The target is a bacterial RidA family protein.

Target sequence: MTSKSLTKPMATYVHTRRVGSLLFVAGQGSRDPVTNAYAGVTRDSMGLVTAHDIAAQTAAVLANVERALKAEGLSRADLVDVTVFLTDMGEFQAMNEVWNEFFAATPAPTRTTVAVVRLPGDNFVEMKAIAAFPT

Starting minibinder: SSSGMSEEEKRERFEYLMDEMNNILKKYPKMGKKDRKRAKKQLENRLEDAKEVLSEELYEALKKYVYKRLQ

Predicted starting complex, target first:
Amino acid sequence: MTSKSLTKPMATYVHTRRVGSLLFVAGQGSRDPVTNAYAGVTRDSMGLVTAHDIAAQTAAVLANVERALKAEGLSRADLVDVTVFLTDMGEFQAMNEVWNEFFAATPAPTRTTVAVVRLPGDNFVEMKAIAAFPT
Amino acid sequence: SSSGMSEEEKRERFEYLMDEMNNILKKYPKMGKKDRKRAKKQLENRLEDAKEVLSEELYEALKKYVYKRLQ
Repeated sequence: MTSKSLTKPMATYVHTRRVGSLLFVAGQGSRDPVTNAYAGVTRDSMGLVTAHDIAAQTAAVLANVERALKAEGLSRADLVDVTVFLTDMGEFQAMNEVWNEFFAATPAPTRTTVAVVRLPGDNFVEMKAIAAFPT
Repeated sequence: SSSGMSEEEKRERFEYLMDEMNNILKKYPKMGKKDRKRAKKQLENRLEDAKEVLSEELYEALKKYVYKRLQ
């Protein structure tokens, strides 16, 4: 792999972008940024995905959102709005339980949850977020 | 301010992608019909994921590499 090839990806975006007092956080999946493994994914001996744990996936997504916030000096308390994407709305309740625990001690943001046909990678939940810097 | 993917992060994600794809491709010839269909779909999804870290030139090379092995 040449360095020239890696400098101009076909799909370019930033993880976060600040506009005034708002921070926009690009959609976060369940991938661990250190190991690159997707949380809660079960694979067979051929490497093919056979099952997933949506609670583990949701916890990893929220951790990745929080990691992006911490990089900008913010915390979960600074979240204003979150859009949740699920590949299966039948998993809403299990996702919601992890969400409620995550915000048990802090004000929750506004939220929209929708079902989508597919998410990139081995993601079954993804979250896009907006946060605000304190005044 | 904003943050983007560093060259090192792109390289690490690509290496992880390639390891996963090569593992599947190595086993593909011995898979049954249903497993081959699942494998092809998963490999095609990973090709789409690769666009985040590859130039068009390298993406097309990877695509040819993968499809040659899916014959």

All structures and binding changes here come from computational predictions, and none was measured.

Where S1Y and L58N were made, predicted affinity was preserved. Binder S1 had only grazed the target, and tyrosine found no lasting partner. L58, on helix 3, had rested against target M1 and S5, whereas asparagine just brushed M1, so that packing seemed to be worth little. The starting design remained the reference.

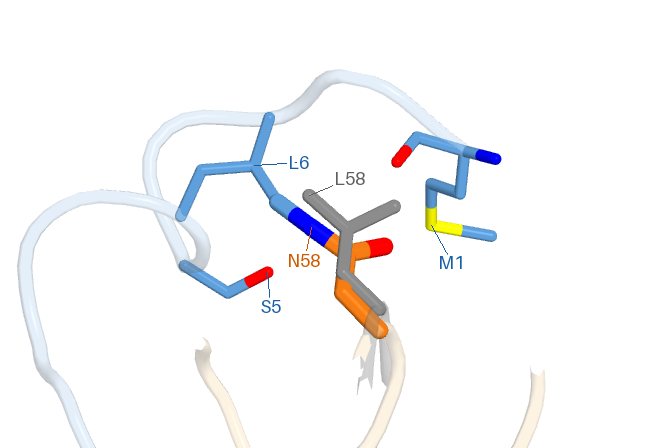
L58N beside target M1, S5 and L6, with the old side chain gray, the new one orange and target residues blue. Each close-up shows one of several predicted models, with close polar atoms joined by dashes; the text goes by what most predictions agree on, which may be fewer bonds.

The outcome of S3E, Y16I and E52P was a loss of predicted binding. Binder S3 had hydrogen-bonded to target H15 and T16, Y16 had lain against target N36 and A37, and E52 had hydrogen-bonded to target Y13. None of the replacements held a contact, and the binder shifted on the target. Proline may also have strained helix 2, but no mutation could be blamed individually.

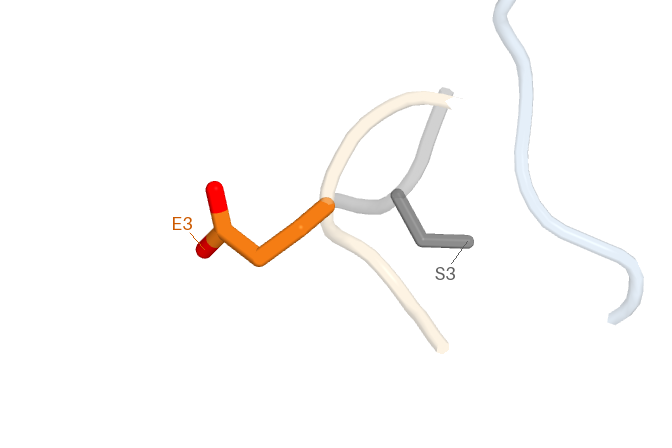
S3E, with the old binder superimposed on the new pose and no target residue near enough to draw.

Our calculations indicated that R13M with Q42S disfavored complex formation. Methionine gave up the binder arginine's contact with target R31. Q42 had reached from helix 2 to hydrogen-bond with the backbone of target G47 and V49 while leaning on L48. Serine, presumably too short to span that gap, only skimmed L48.

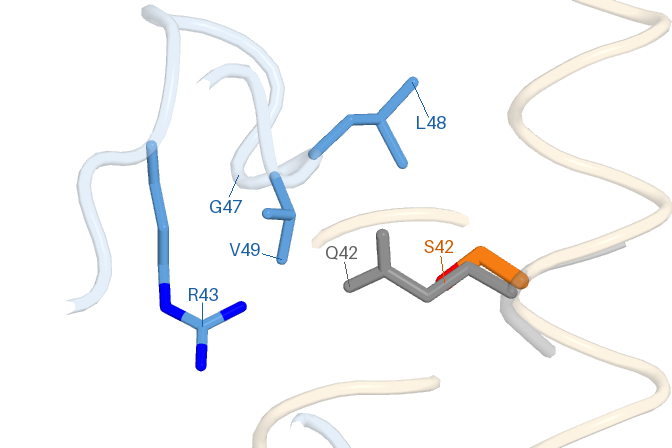
Q42S with target R43, G47, L48 and V49.

The V53R mutant was predicted to bind far worse, and it could not be placed reliably on the target. The valine, at the end of helix 2, had made only glancing contact with target S5, L6 and P9, which did not explain so large a drop. Perhaps a long, charged side chain could not be accommodated there.

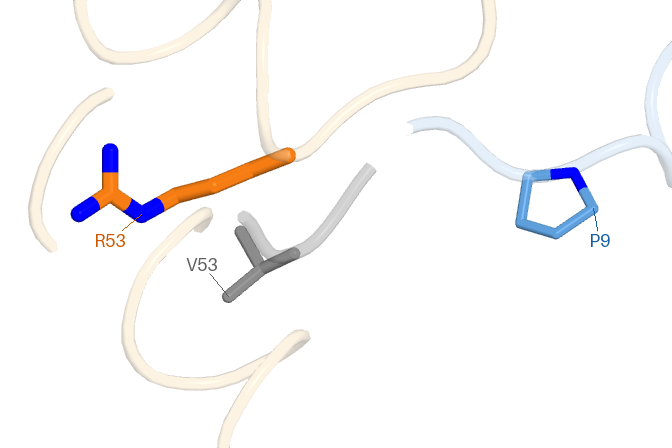
V53R next to target P9.

Carrying M5S and I24W, the binder bound far worse than the reference in the predictions and had no well-defined pose. Binder M5 had hardly reached target H15, while I24 had sat against target L48. An indole might have crowded that target loop, although this mutant did not separate the two mutations.

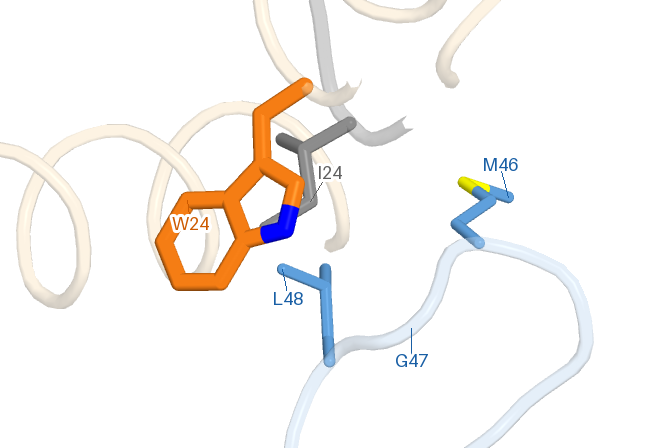
I24W with target M46, G47 and L48.

Where S3P, D49N and L54D were made, computed affinity fell steeply, again without a dependable pose. In the reference, binder S3 had bonded to the backbone of target H15 and T16, D49 to that of G121, and L54 to that of M10. Proline lacks an amide hydrogen, and aspartate put a charge where leucine had touched target M1, so either could have contributed.

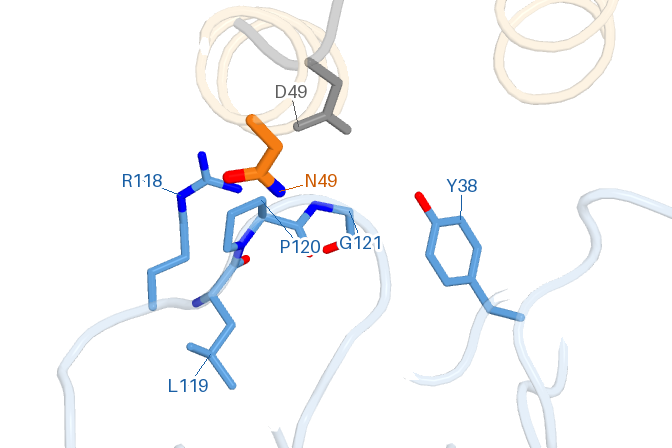
D49N, overlaid on the earlier pose, with target Y38, R118, L119, P120 and G121.

The outcome of E7K, S55A and L58M was no real change in modelled binding. Binder position 7 went from marginal contact to nothing steady. Position 55 exchanged a backbone hydrogen bond to target S5 for packing against K8, and methionine dropped the leucine's contacts with target M1 and S5. Once more, L58 looked dispensable.

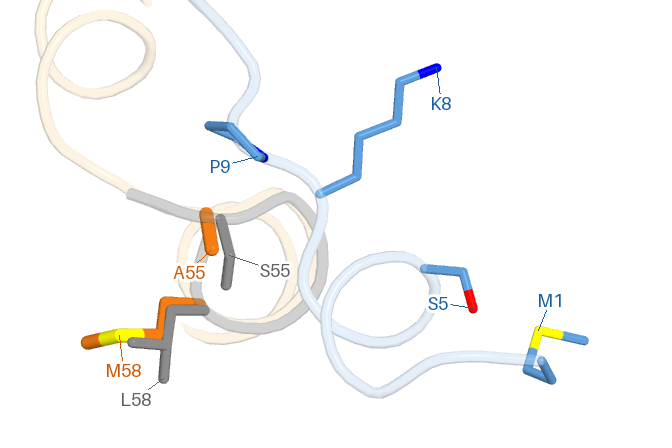
S55A and L58M with target M1, S5, K8 and P9.

Our calculations indicated that R46Y favored complex formation. The arginine on helix 2 had formed a salt bridge with target D122, but at the price of lying near the positive charge of target R43. Tyrosine hydrogen-bonded to both and packed against D122, so a neutral, polar ring seemed to suit this mixed-charge site better. Along helix 1, binder E9 and E12 gained salt bridges to target R31, while Y16 left N36 and A37. This mutant became the reference.

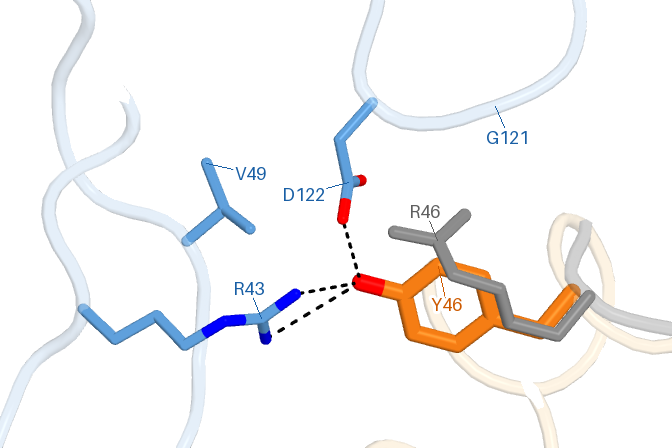
R46Y with target R43, V49, G121 and D122.

The mutant with E12N, N45Y and R69Q was expected to bind worse than the new reference. Binder N12 kept the backbone hydrogen bond to target N36 but lost the salt bridge to R31. Position 45 lay against target R118 with either side chain, and position 69 had no stable partner in either form. The missing charge pair was a plausible cause, though it was not tested alone.

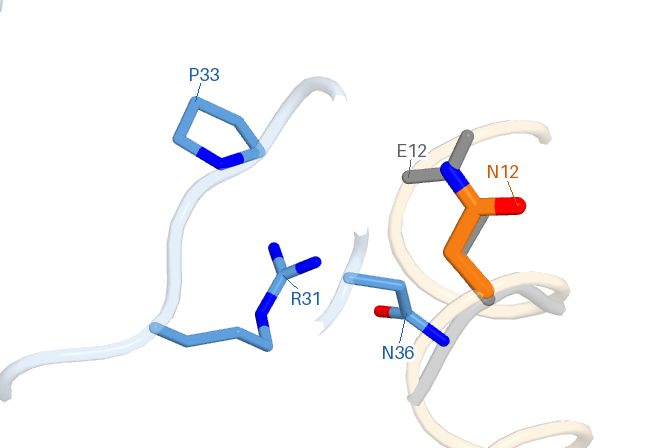
E12N with target R31, P33 and N36.

Carrying R13Y alone, the binder was predicted to bind worse than the reference. The local exchange looked reasonable: arginine had hydrogen-bonded to target Y13 but sat beside the like charge of target R31, whereas tyrosine lay against R31 and N36 and hydrogen-bonded to target Y38. However, binder E9 and E12 lost their salt bridges to R31, and E9 its bond to target H15, which may have outweighed the ring's new contacts.

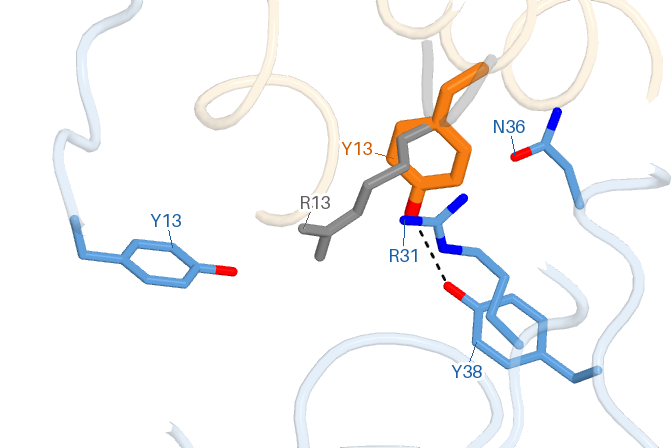
Binder R13Y with target Y13, R31, N36 and Y38.

Where S2A, K27H and D49A were made, predicted affinity climbed. These positions kept their packing against target V14, M46 and P120, respectively. Yet H27 lost the lysine's bond to the backbone of target S45, and A49 lost both the salt bridge to target R118 and the bond to G121, so the local contacts did not explain the gain. It may have come from resettling elsewhere, as binder Y16 returned to target N36 and A37 and binder M31 met L48. All three mutations were carried forward.

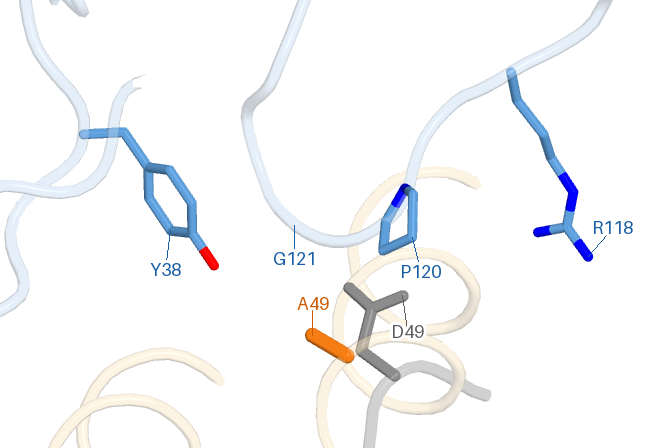
D49A with target Y38, R118, P120 and G121.

The outcome of R13Y together with E20L was a gain in computed binding, and both entered the reference. Binder Y13 again lay against target R31 and N36 and hydrogen-bonded to Y38. Leucine gave up the glutamate's salt bridge to target R43 but still packed against that residue.

R13Y had been unfavorable on its own, so the difference lay in either E20L or the altered background. Binder E9 had already lost its bonds to target R31 and H15 in the preceding step, and the tyrosine may therefore have had less to disrupt.

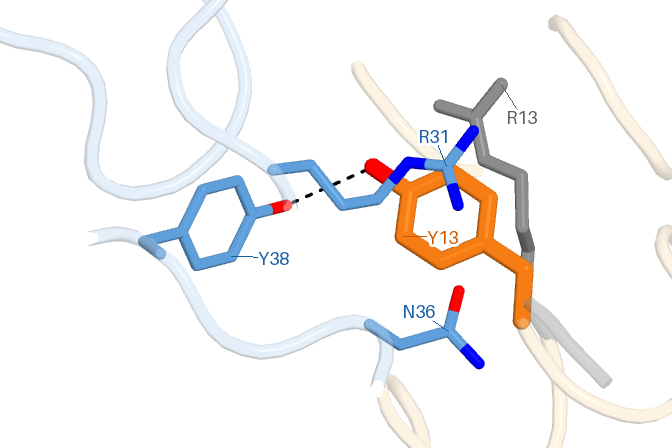
R13Y with target R31, N36 and Y38.

Our calculations indicated that I24Y strongly disfavored complex formation, leaving the binder's placement uncertain. In the reference, the isoleucine lay against target G47, where the absence of a side chain lets a neighbor approach the backbone closely. Together with the earlier mutant containing I24W, this single mutation suggested that there was too little room for a large aromatic ring.

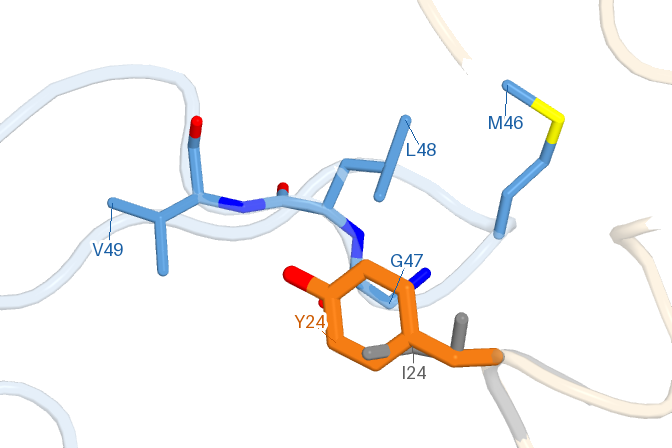
I24Y, overlaid on the earlier pose, with target M46, G47, L48 and V49.

The Q42R mutant was predicted to bind far worse, and no convincing complex emerged. Binder Q42 had hydrogen-bonded to the backbone of target G47 and V49 and nestled against L48 and V49. A glutamine amide can both donate and accept hydrogen bonds, whereas the arginine side chain is longer, charged and only a donor. With serine also part of a losing mutant, the site appeared to need glutamine's particular reach and chemistry.

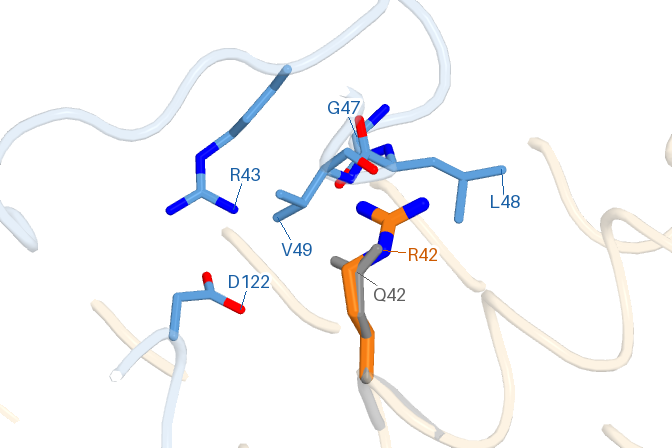
Q42R, overlaid on the earlier pose, with target R43, G47, L48, V49 and D122.

Carrying V53M, the binder was modelled as binding much like the reference, which stayed unchanged. Valine had just brushed target L6 and P9, while M53 made a main-chain hydrogen bond with target A11. Meanwhile, binder K51 lost its hold on target M10 and A11, so the gains and losses may have cancelled. Tolerance of methionine hinted that arginine's trouble here had been more than length, although the backgrounds differed.

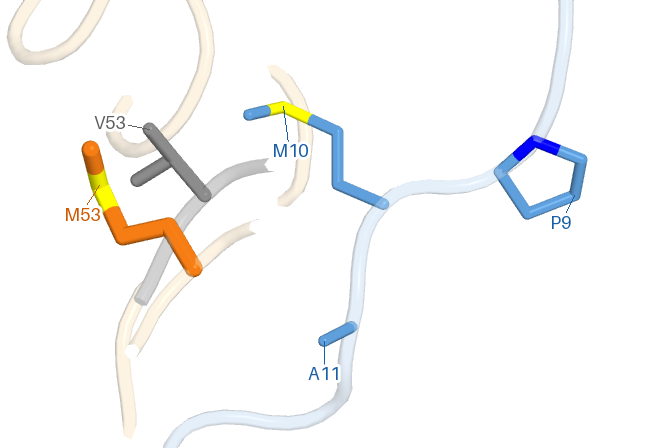
V53M with target P9, M10 and A11.

Where E52K was made, predicted affinity held about level, and the mutation was not kept. Lysine still lay against target Y13 but lost the glutamate's hydrogen bond to target H15. Binder K51 and L54 also lost their backbone bonds to the target's M10 and A11 stretch. The reversal of charge was tolerated perhaps because the aliphatic part of either side chain could rest against the tyrosine.

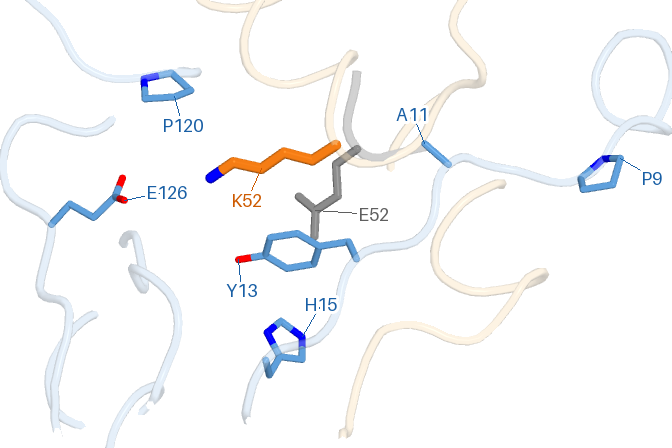
E52K with target P9, A11, Y13, H15, P120 and E126.

The best design overall carried S2A, R13Y, E20L, K27H, R46Y and D49A. It was predicted to bind far better than the starting design, with a confidently modelled interface.

Final sequence: SASGMSEEEKREYFEYLMDLMNNILKHYPKMGKKDRKRAKKQLENYLEAAKEVLSEELYEALKKYVYKRLQ

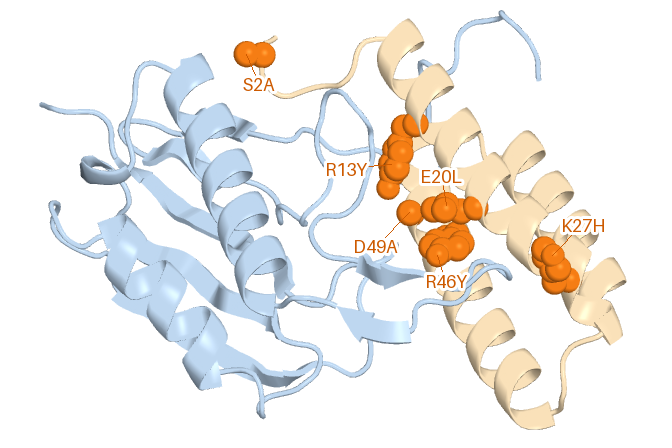
The whole final complex, with the target pale blue, the binder pale orange and side chains that differ from the start as orange spheres.

Taken together, the predictions favored a binder that held the target's R43 to V49 segment with helices 1 and 2. That meant glutamine at binder position 42 to bond with the backbone of G47 and V49, and a compact aliphatic residue at 24, with binder H27, M31, D35 and R38 gathered around target M46 and L48. At binder position 46, neutral, hydrogen-bonding tyrosine was preferred to arginine between target R43 and D122, the only gain traced to a single mutation.

On helix 1, tyrosines at 13 and 16 covered target R31 and N36 to Y38, although binder Y13 was favored only in the later background, alongside leucine at 20. Alanine at 49 likewise arrived as part of a group. Binder residues 51 to 54 met the target around M10 to H15 and tolerated some change, while position 58 seemed to matter little.

The predictions argued most clearly against a large aromatic at binder position 24 and arginine at 42 or 53. Less certainly, because the mutations came in groups, they also disfavored serine at 42, proline at 3 or 52, aspartate at 54 and removal of the acid at 12.